The target, a DUF5615 domain-containing protein from Halobacteriales: MSYRVLCDESIELATTNYLQKLGHDVVRVAEVSELNEGDPDERLARYSRKTNRLVSTRDDDFLTEISPTETAGVLAQRDQSLSAREVGDIVDEMSTYLPQNELTLEYVTDQWLS

The starting antibody Fv: VH: QVQLVQSGAEVKKPGSSVKVSCKASGGSLSISVISWVRQAPGQGLEWMGWIIAKYGKTNYAQKFQGRVIITADESSNTAYMELNSLKSEDTAVYYCAKDGRFYYDGGRSTSSRAFDIWGQGTMVTVSS VL: DIVLTQTPLSLPVSLGDQASISCRSSQSLLDSNGNTYLHWYLQKPGQSPKLLIYKVSNRASGVPDRFSGSGSGTDFTLKISRVEAEDLGVYFCSQSVTPDEVTFGAGTKLELK

The predicted pose of the binder on its target:
Amino acid sequence: MSYRVLCDESIELATTNYLQKLGHDVVRVAEVSELNEGDPDERLARYSRKTNRLVSTRDDDFLTEISPTETAGVLAQRDQSLSAREVGDIVDEMSTYLPQNELTLEYVTDQWLS
Amino acid sequence: QVQLVQSGAEVKKPGSSVKVSCKASGGSLSISVISWVRQAPGQGLEWMGWIIAKYGKTNYAQKFQGRVIITADESSNTAYMELNSLKSEDTAVYYCAKDGRFYYDGGRSTSSRAFDIWGQGTMVTVSS
Amino acid sequence: DIVLTQTPLSLPVSLGDQASISCRSSQSLLDSNGNTYLHWYLQKPGQSPKLLIYKVSNRASGVPDRFSGSGSGTDFTLKISRVEAEDLGVYFCSQSVTPDEVTFGAGTKLELK
């Protein structure tokens, strides 16, 4: 299965590129004309719902202001030491078993690699 | 290291149901893929389905649709397989098994989709 | 369903022999990402199956290097370079190309002549 993903500015470009190589439909905030880097998180959440894109973020503060139910779902990375390849492999493993419409909030952790 | 320990052998009558447990130790089942596989005496292996406990997400082999129910209890770190409307051909050893997730050195893959850890098996005998 | 056909079904050997077991799939086991989900298990008498080889050629932890796997597409081979007594038992190939269908070959019994 493939995911539709909106990466905020906290996600490395290498991660975006690897997810695209794996066959996911990934855009970054900077690539979307309706959005600007630095926009309030609420605007990202609205765009996520409108376009049916999981919000991918490393920013812990996103979830302090935004409920995942205000988005089309959230992929939250807490472990900043994960490489772009590891993050992509974790997300791709999730997509093998979990359709996008069954995700509300999922953490990108190395538990998916063991 | 995760280890899987199953409930003991059972003798059942045709038409009844059986529920086999599979308790994990040394690691959490939460996002692990736990499968159930059976083996009739002297026969090969037959996959029945899997569960991911955190989501209650299941997938069943077509042959067992409608007769098998796979569940899990995260608080006890235990998966269960229930098989209903038992027949004599359901006499088998029932295994639980965990999918391996490996980083393939020099290449991409997080999942082998192979069963790297197996329970000891539970003999279920169906006879009148 | 993807059918796996193993040959031979019985393989009598002497200790120290080379052994070769074939698994043929009814359809390609290569997925769109370039992964081939063909695996080998050994089941010794009275024991649970144990994983030997995953994804064609990768040895599971603790598996001796006398075991090797090869193949592509629909044709796969498990080789044992020098059979030891501990290698006796039934070998199964298995496929898991999609997570909603797992199938096994019928098994190959490796036994002493």

The site was a largely helical surface with acidic residues such as E86, E93 and E106 alongside hydrophobic Y97, L98, W112 and L113. The three VH CDR loops supplied most of the starting contacts, and VL P99 rested on target T96 and Y97. Numbering is sequential along each chain. All structures and outcomes here were computed, and none was measured in a laboratory. Each design was built on, and compared with, the best so far, called the incumbent.

## Design 1: VH 55

VH Y55->E replaced a CDR-H2 tyrosine that lay against target L98, E106 and W112 and hydrogen-bonded to E106. Predicted binding was reduced, and no reliable pose emerged. Losing the ring probably cost hydrophobic contact, while the new carboxylate may have repelled target E106.

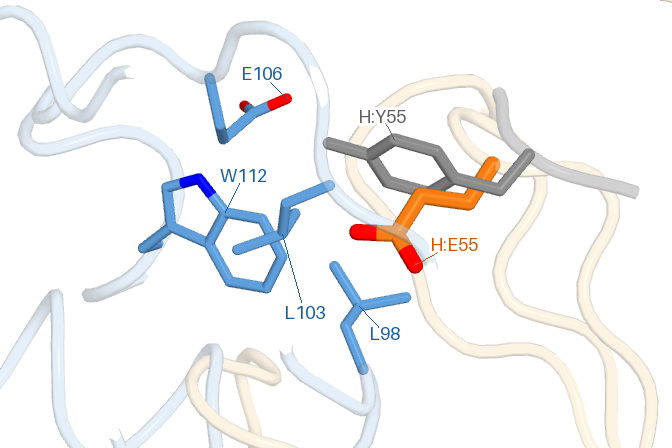
VH Y55->E is overlaid on the incumbent's pose near target L98, E106 and W112, with the old side chain gray, the new one orange and target residues blue. Dashes in these pictures mark polar contacts in a single prediction; the text goes by what most predictions agree on, which may be fewer bonds.

## Design 2: VH 109

VH S109->R changed a CDR-H3 serine with no consistent target contact. The modelled interaction got stronger, making this the incumbent. The arginine formed a salt bridge with target E86 and leaned on L113, so its length and charge likely reached partners that serine could not. VH F102 also gained contact with target D89, E93 and L113, although VH Y55 left target W112.

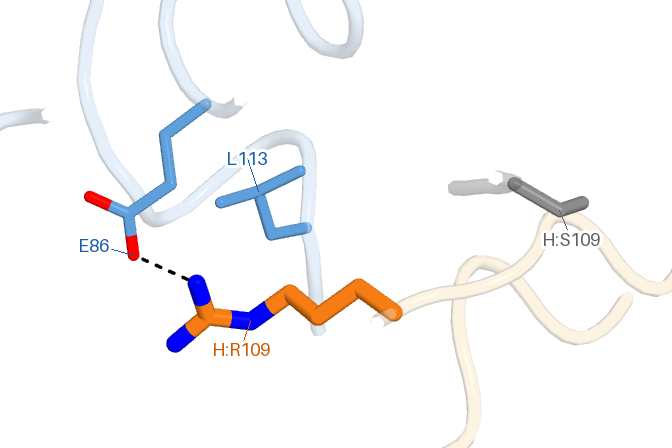
VH S109->R is shown by target E86 and L113, with the earlier binder overlaid on the new pose.

## Design 3: VH 31 and 108

VH I31->K/R108->N altered a CDR-H1 isoleucine resting on target Q111 and W112, and a CDR-H3 arginine near the like-charged target R85. Predicted affinity fell sharply, with no dependable pose. Putting a charge against the tryptophan may have outweighed any relief of repulsion, but neither substitution was tested alone.

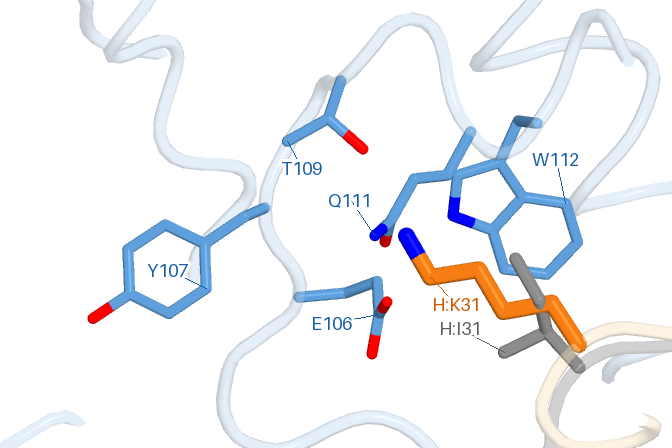
VH I31->K is overlaid on the incumbent's pose near target Q111 and W112.

## Design 4: VH 52

VH I52->D exchanged a CDR-H2 isoleucine that sat against target Y97. This was predicted to be very harmful, and the binder had no well-defined placement. Aspartate is costly to pull out of water, and an aromatic neighbour probably offered little compensation.

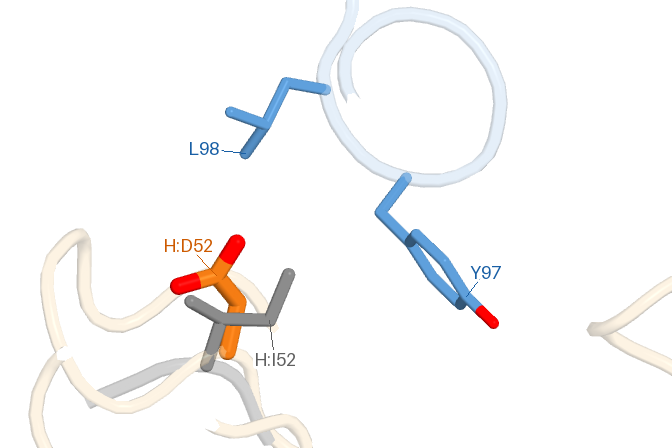
VH I52->D is overlaid on the incumbent's pose beside target Y97 and L98.

## Design 5: VH 54

VH K54->H replaced a CDR-H2 lysine salt-bridged to target E106. Predicted binding was essentially unchanged, and the incumbent stayed. Histidine made no lasting contact, but VH Y55 settled against target E106 and W112, and VH R108 hydrogen-bonded to target Y18. The bridge was apparently dispensable, or these gains offset its loss.

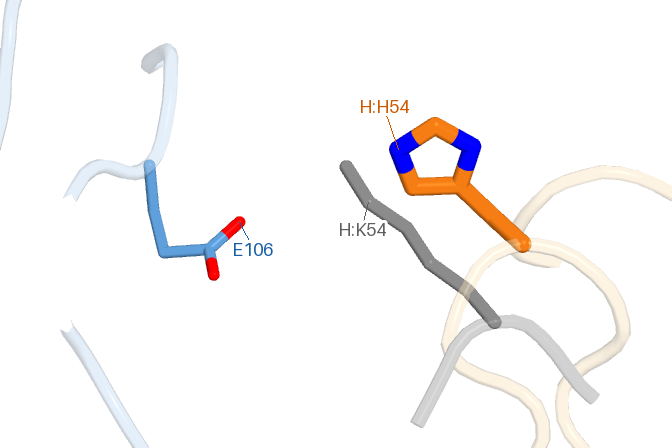
VH K54->H is shown next to target E106.

## Design 6: VH 99 and 108

VH D99->R/R108->E reversed two CDR-H3 charges: the aspartate had hydrogen-bonded to target Y97, and the arginine lay near target R85. The pair was predicted to be helpful and was carried forward. Each new residue only grazed the same partner, and VH R109 lost its contact with target L113. Less repulsion from R85, or a better match to the surrounding acids, might explain the gain, which cannot be assigned to either substitution.

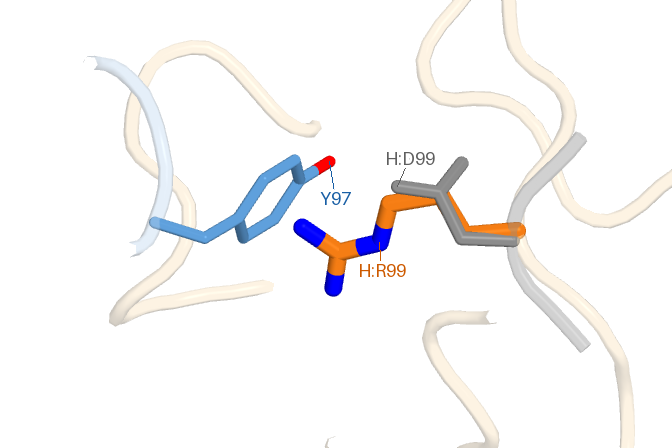
VH D99->R is shown beside target Y97.

## Design 7: VH 31, 55, 108 and 113

VH I31->E/Y55->Q/E108->I/R113->N spanned all three VH loops. The isoleucine had touched target Q111 and W112, and the tyrosine had met L98 and L103 while hydrogen-bonding to E106. The glutamate had brushed target R85, and the arginine T96 and Y97. The result was expected to be a much weaker binder and lacked a credible pose. Losing two hydrophobic contact residues was a plausible cause, though four simultaneous changes prevented attribution.

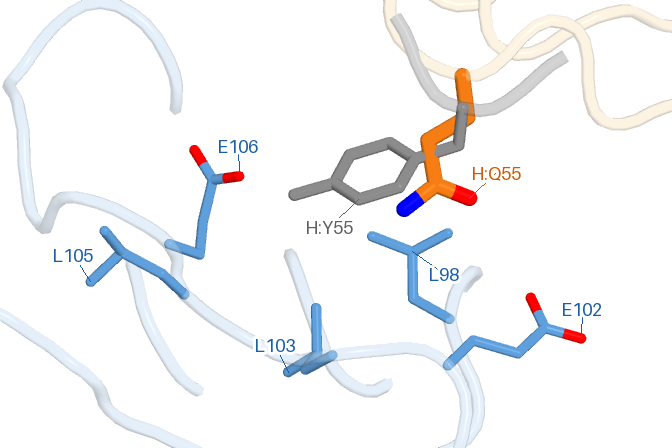
VH Y55->Q is overlaid on the incumbent's pose near target L98, L103 and E106.

## Design 8: VH 102 and 108

VH F102->R/E108->G replaced a CDR-H3 phenylalanine lying across target D89, E93 and L113, and the glutamate that skimmed target R85. Predicted affinity fell. Yet the arginine bridged to target D89 and E93, hydrogen-bonded to the D89 backbone and still touched L113, while glycine contacted nothing consistently. The contacts did not explain the decline; a looser loop or the cost of dehydrating charges may have contributed.

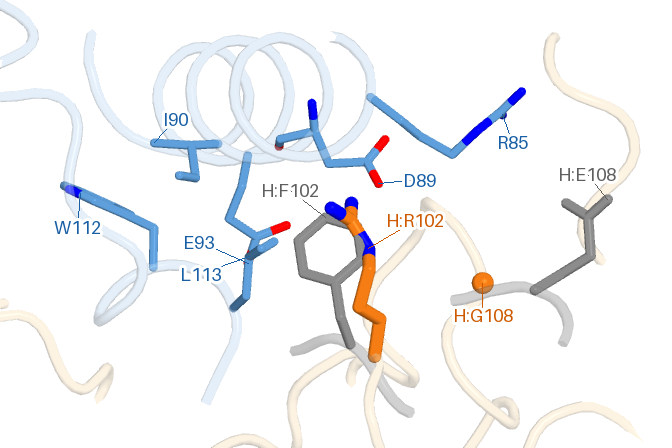
VH F102->R/E108->G is shown with target R85, D89, E93 and L113.

## Design 9: VH 33 and 111

VH V33->I/S111->L enlarged a CDR-H1 valine touching target Y97 and a CDR-H3 serine at the edge of target E93. Predicted binding improved, and this became the incumbent. Both residues kept their partners, while VH F102 lost contact with target E93. A snugger hydrophobic fit was conceivable, but the contacts gave no clear reason.

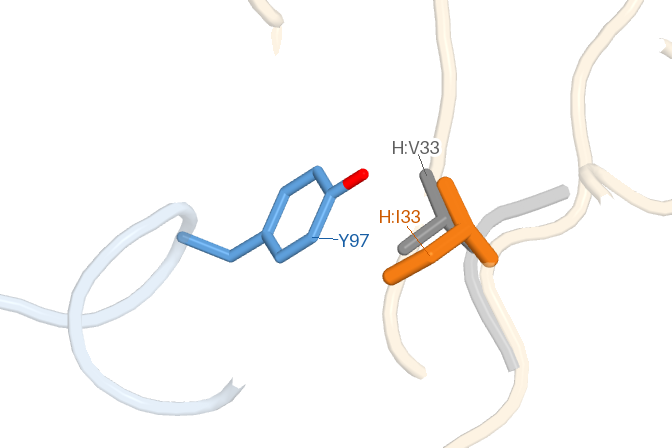
VH V33->I is shown against target Y97.

## Design 10: VH 52 and 99

VH I52->Y/R99->W replaced the isoleucine, now against target Y97 and L98, and the arginine, now hydrogen-bonded to Y97. The modelled interaction got far weaker, and no trustworthy pose remained. Two bulky rings may have crowded the space around target Y97, though either could have been responsible.

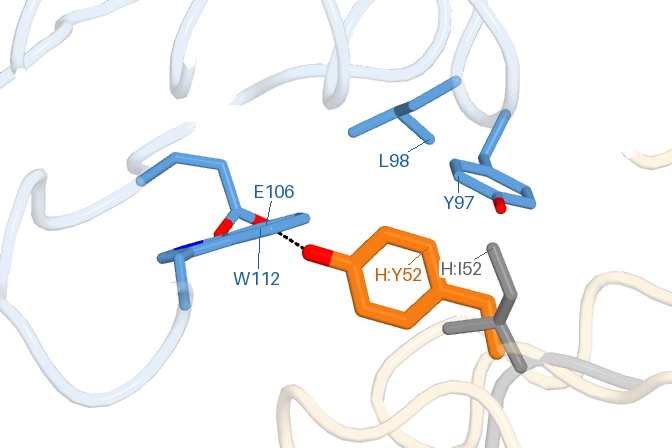
VH I52->Y is shown near target Y97, L98 and W112.

## Design 11: VH 98 and 111

VH K98->S/L111->R changed two lightly engaged CDR-H3 residues, the lysine near target S114 and the leucine near target E93. Predicted affinity dropped steeply. The arginine bridged to target D92 and E93, but serine made no stable contact, and VH R101 lost both target L113 and its hydrogen bond to the S114 backbone. Either substitution may have reshaped the loop at a cost the new bridges could not repay.

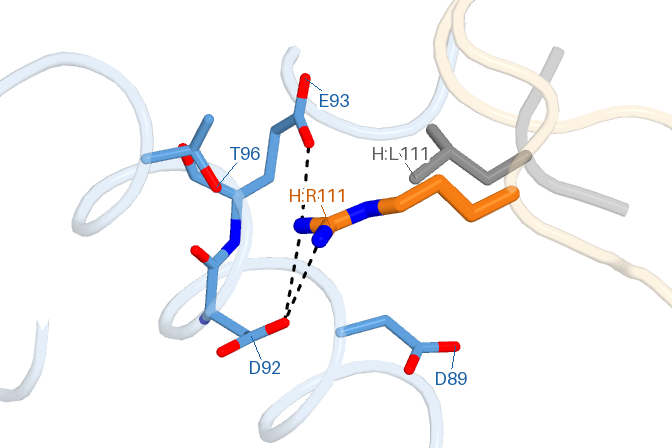
VH L111->R is shown with target D89, D92, E93 and T96.

## Design 12: VH 55 and 109

VH Y55->V/R109->Q removed the tyrosine serving target L98, L103 and E106, and the arginine paired with target E86. Predicted binding was greatly reduced. Valine reached only target L98, and glutamine touched E86 with a hydrogen bond in place of the salt bridge. The pose shifted, and VH R99 took over target E93 from VH R101. Both substitutions probably weakened useful contacts, in unknown proportion.

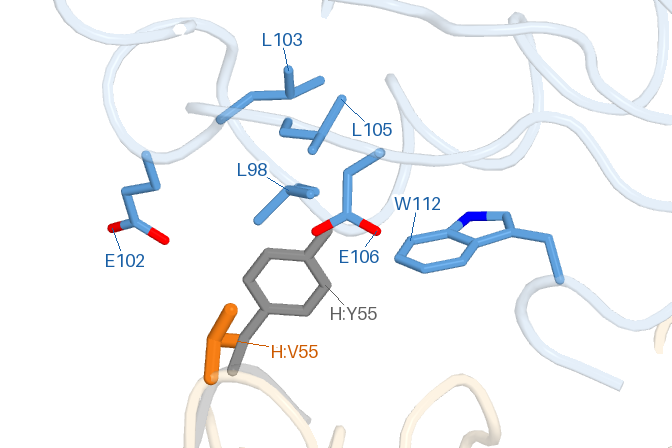
VH Y55->V is shown near target L98, L103 and E106.

## Design 13: VH 55

VH Y55->S changed only the tyrosine that touched target L98 and L103 and hydrogen-bonded to E106. The substitution was predicted to be very harmful, leaving the pose uncertain. Serine kept a hydroxyl but lacked the reach and surface of tyrosine. Since it added no charge, the missing ring was the likeliest common problem among the variants at this position.

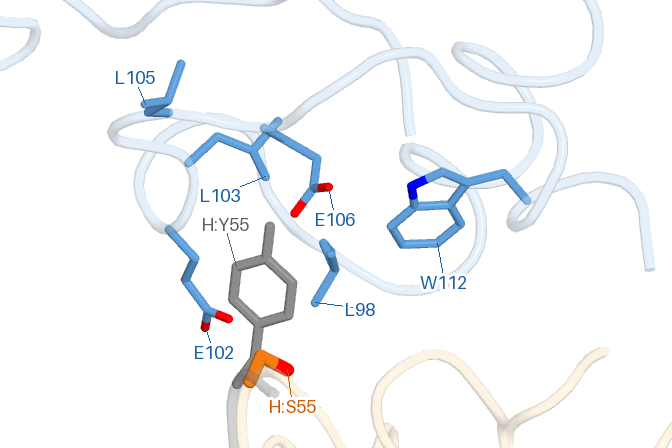
VH Y55->S is overlaid on the incumbent's pose near target L98, L103 and E106.

## Design 14: VH 34, 57, 105 and 111

In VH I34->V/K57->G/D105->Y/L111->S, the isoleucine and aspartate had no regular partners. The CDR-H2 lysine had touched target L98 and bridged to E102, and the leucine had grazed target E93. Predicted affinity rose, and all four were kept.

Of the new residues, only the restored serine engaged the target, touching L113 and hydrogen-bonding to its backbone. The pose moved: VH I52 traded target Y97 and L98 for W112, VH Y55 traded packing on target L103 for E106, and VH R99 bridged to target E93. This reseating probably mattered, but no single substitution could be credited.

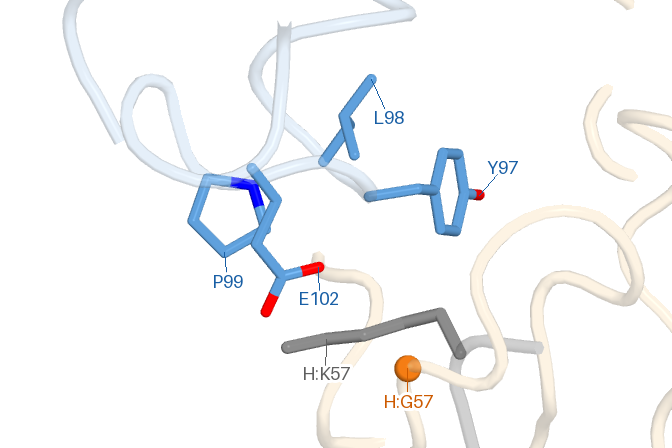
VH K57->G is shown near target L98 and E102.

## Design 15: VH 33, 101, 107 and 109

VH I33->V/R101->G/G107->L/R109->L changed the isoleucine on target Y97 and three CDR-H3 residues. VH R101 and G107 had only brushed target S114 and E86, respectively. VH R109 had bridged to target D79, E86 and D110, hydrogen-bonded to S81 and lain against L82. This design was expected to be a far weaker binder, and no convincing pose was found. Leucine could not satisfy that acidic cluster, the likeliest cause, although both glycine changes may also have distorted the loop.

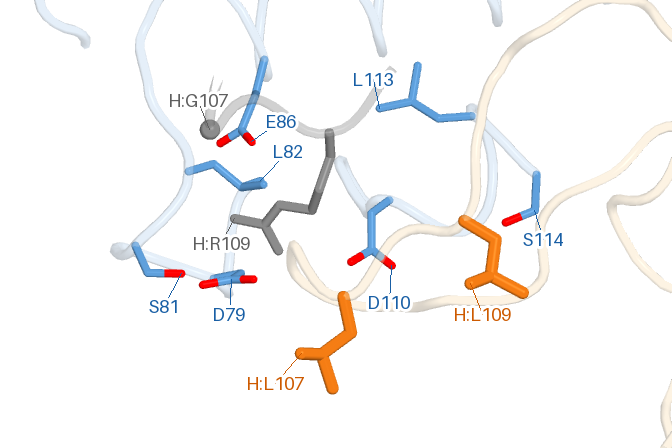
VH G107->L/R109->L is overlaid on the incumbent's pose near target D79, E86 and D110.

## Design 16: VH 113

VH R113->K replaced a CDR-H3 arginine salt-bridged to target E93. Predicted binding was sharply reduced. Lysine held no steady contact, and both VH R99 and VH F102 lost hydrogen bonds to target S114. Charge alone seemed insufficient: arginine's longer reach and broad guanidinium group may have helped hold the loop in place.

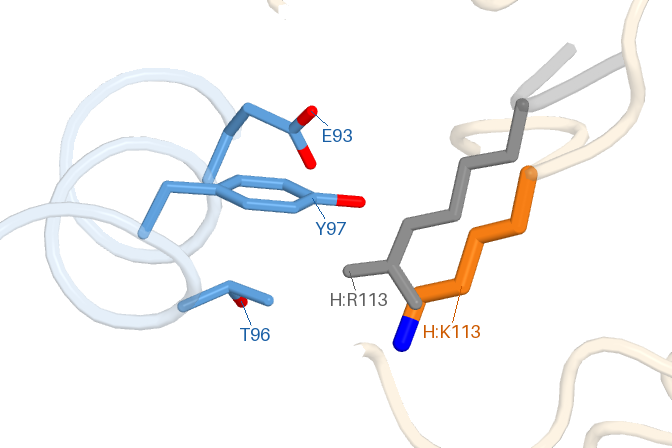
VH R113->K is shown with target E93, T96 and Y97.

## The resulting binder and its target

Design 14 was the best overall, with a confidently modelled interface and predicted binding far stronger than at the start. It carried VH V33->I/I34->V/K57->G/D99->R/D105->Y/R108->E/S109->R.

Its sequence: VH: QVQLVQSGAEVKKPGSSVKVSCKASGGSLSISIVSWVRQAPGQGLEWMGWIIAKYGGTNYAQKFQGRVIITADESSNTAYMELNSLKSEDTAVYYCAKRGRFYYYGGERTSSRAFDIWGQGTMVTVSS VL: DIVLTQTPLSLPVSLGDQASISCRSSQSLLDSNGNTYLHWYLQKPGQSPKLLIYKVSNRASGVPDRFSGSGSGTDFTLKISRVEAEDLGVYFCSQSVTPDEVTFGAGTKLELK

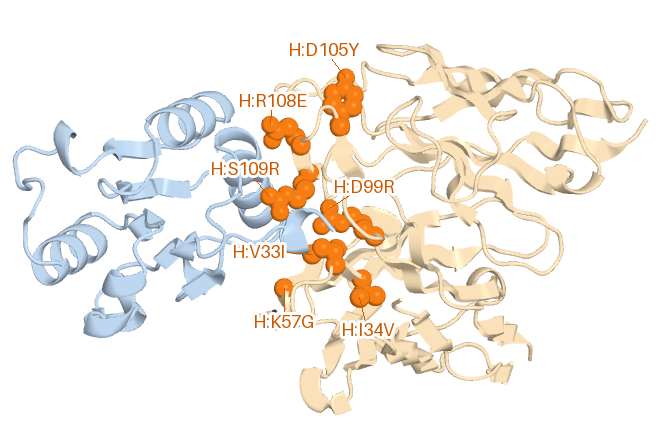
The final complex shows the target in pale blue and the binder in pale orange, with side chains that differ from the start as orange spheres.

The predictions favored hydrophobic cover for target Y97, L98 and W112, supplied by VH I31, I33, W50, I52 and Y55 and by VL P99. Single substitutions supported tyrosine at VH 55, whose ring and hydroxyl served target L98 and E106, and isoleucine over aspartate at VH 52.

For the acidic surface, they favored well-placed arginines: VH R109 among target D79, E86 and D110, and VH R113 at target E93, joined by VH R99. VH F102 and S111 held the target's end at L113 and S114, while the lysine bridges from VH 54 and 57 appeared expendable.

The predictions argued against shrinking VH Y55, using lysine at VH 113 or putting charge on the hydrophobic patch. Evidence from combined substitutions also discouraged bulky rings at VH 52 and 99, and trading the residues at VH 102 or 111 for arginine merely to gain salt bridges.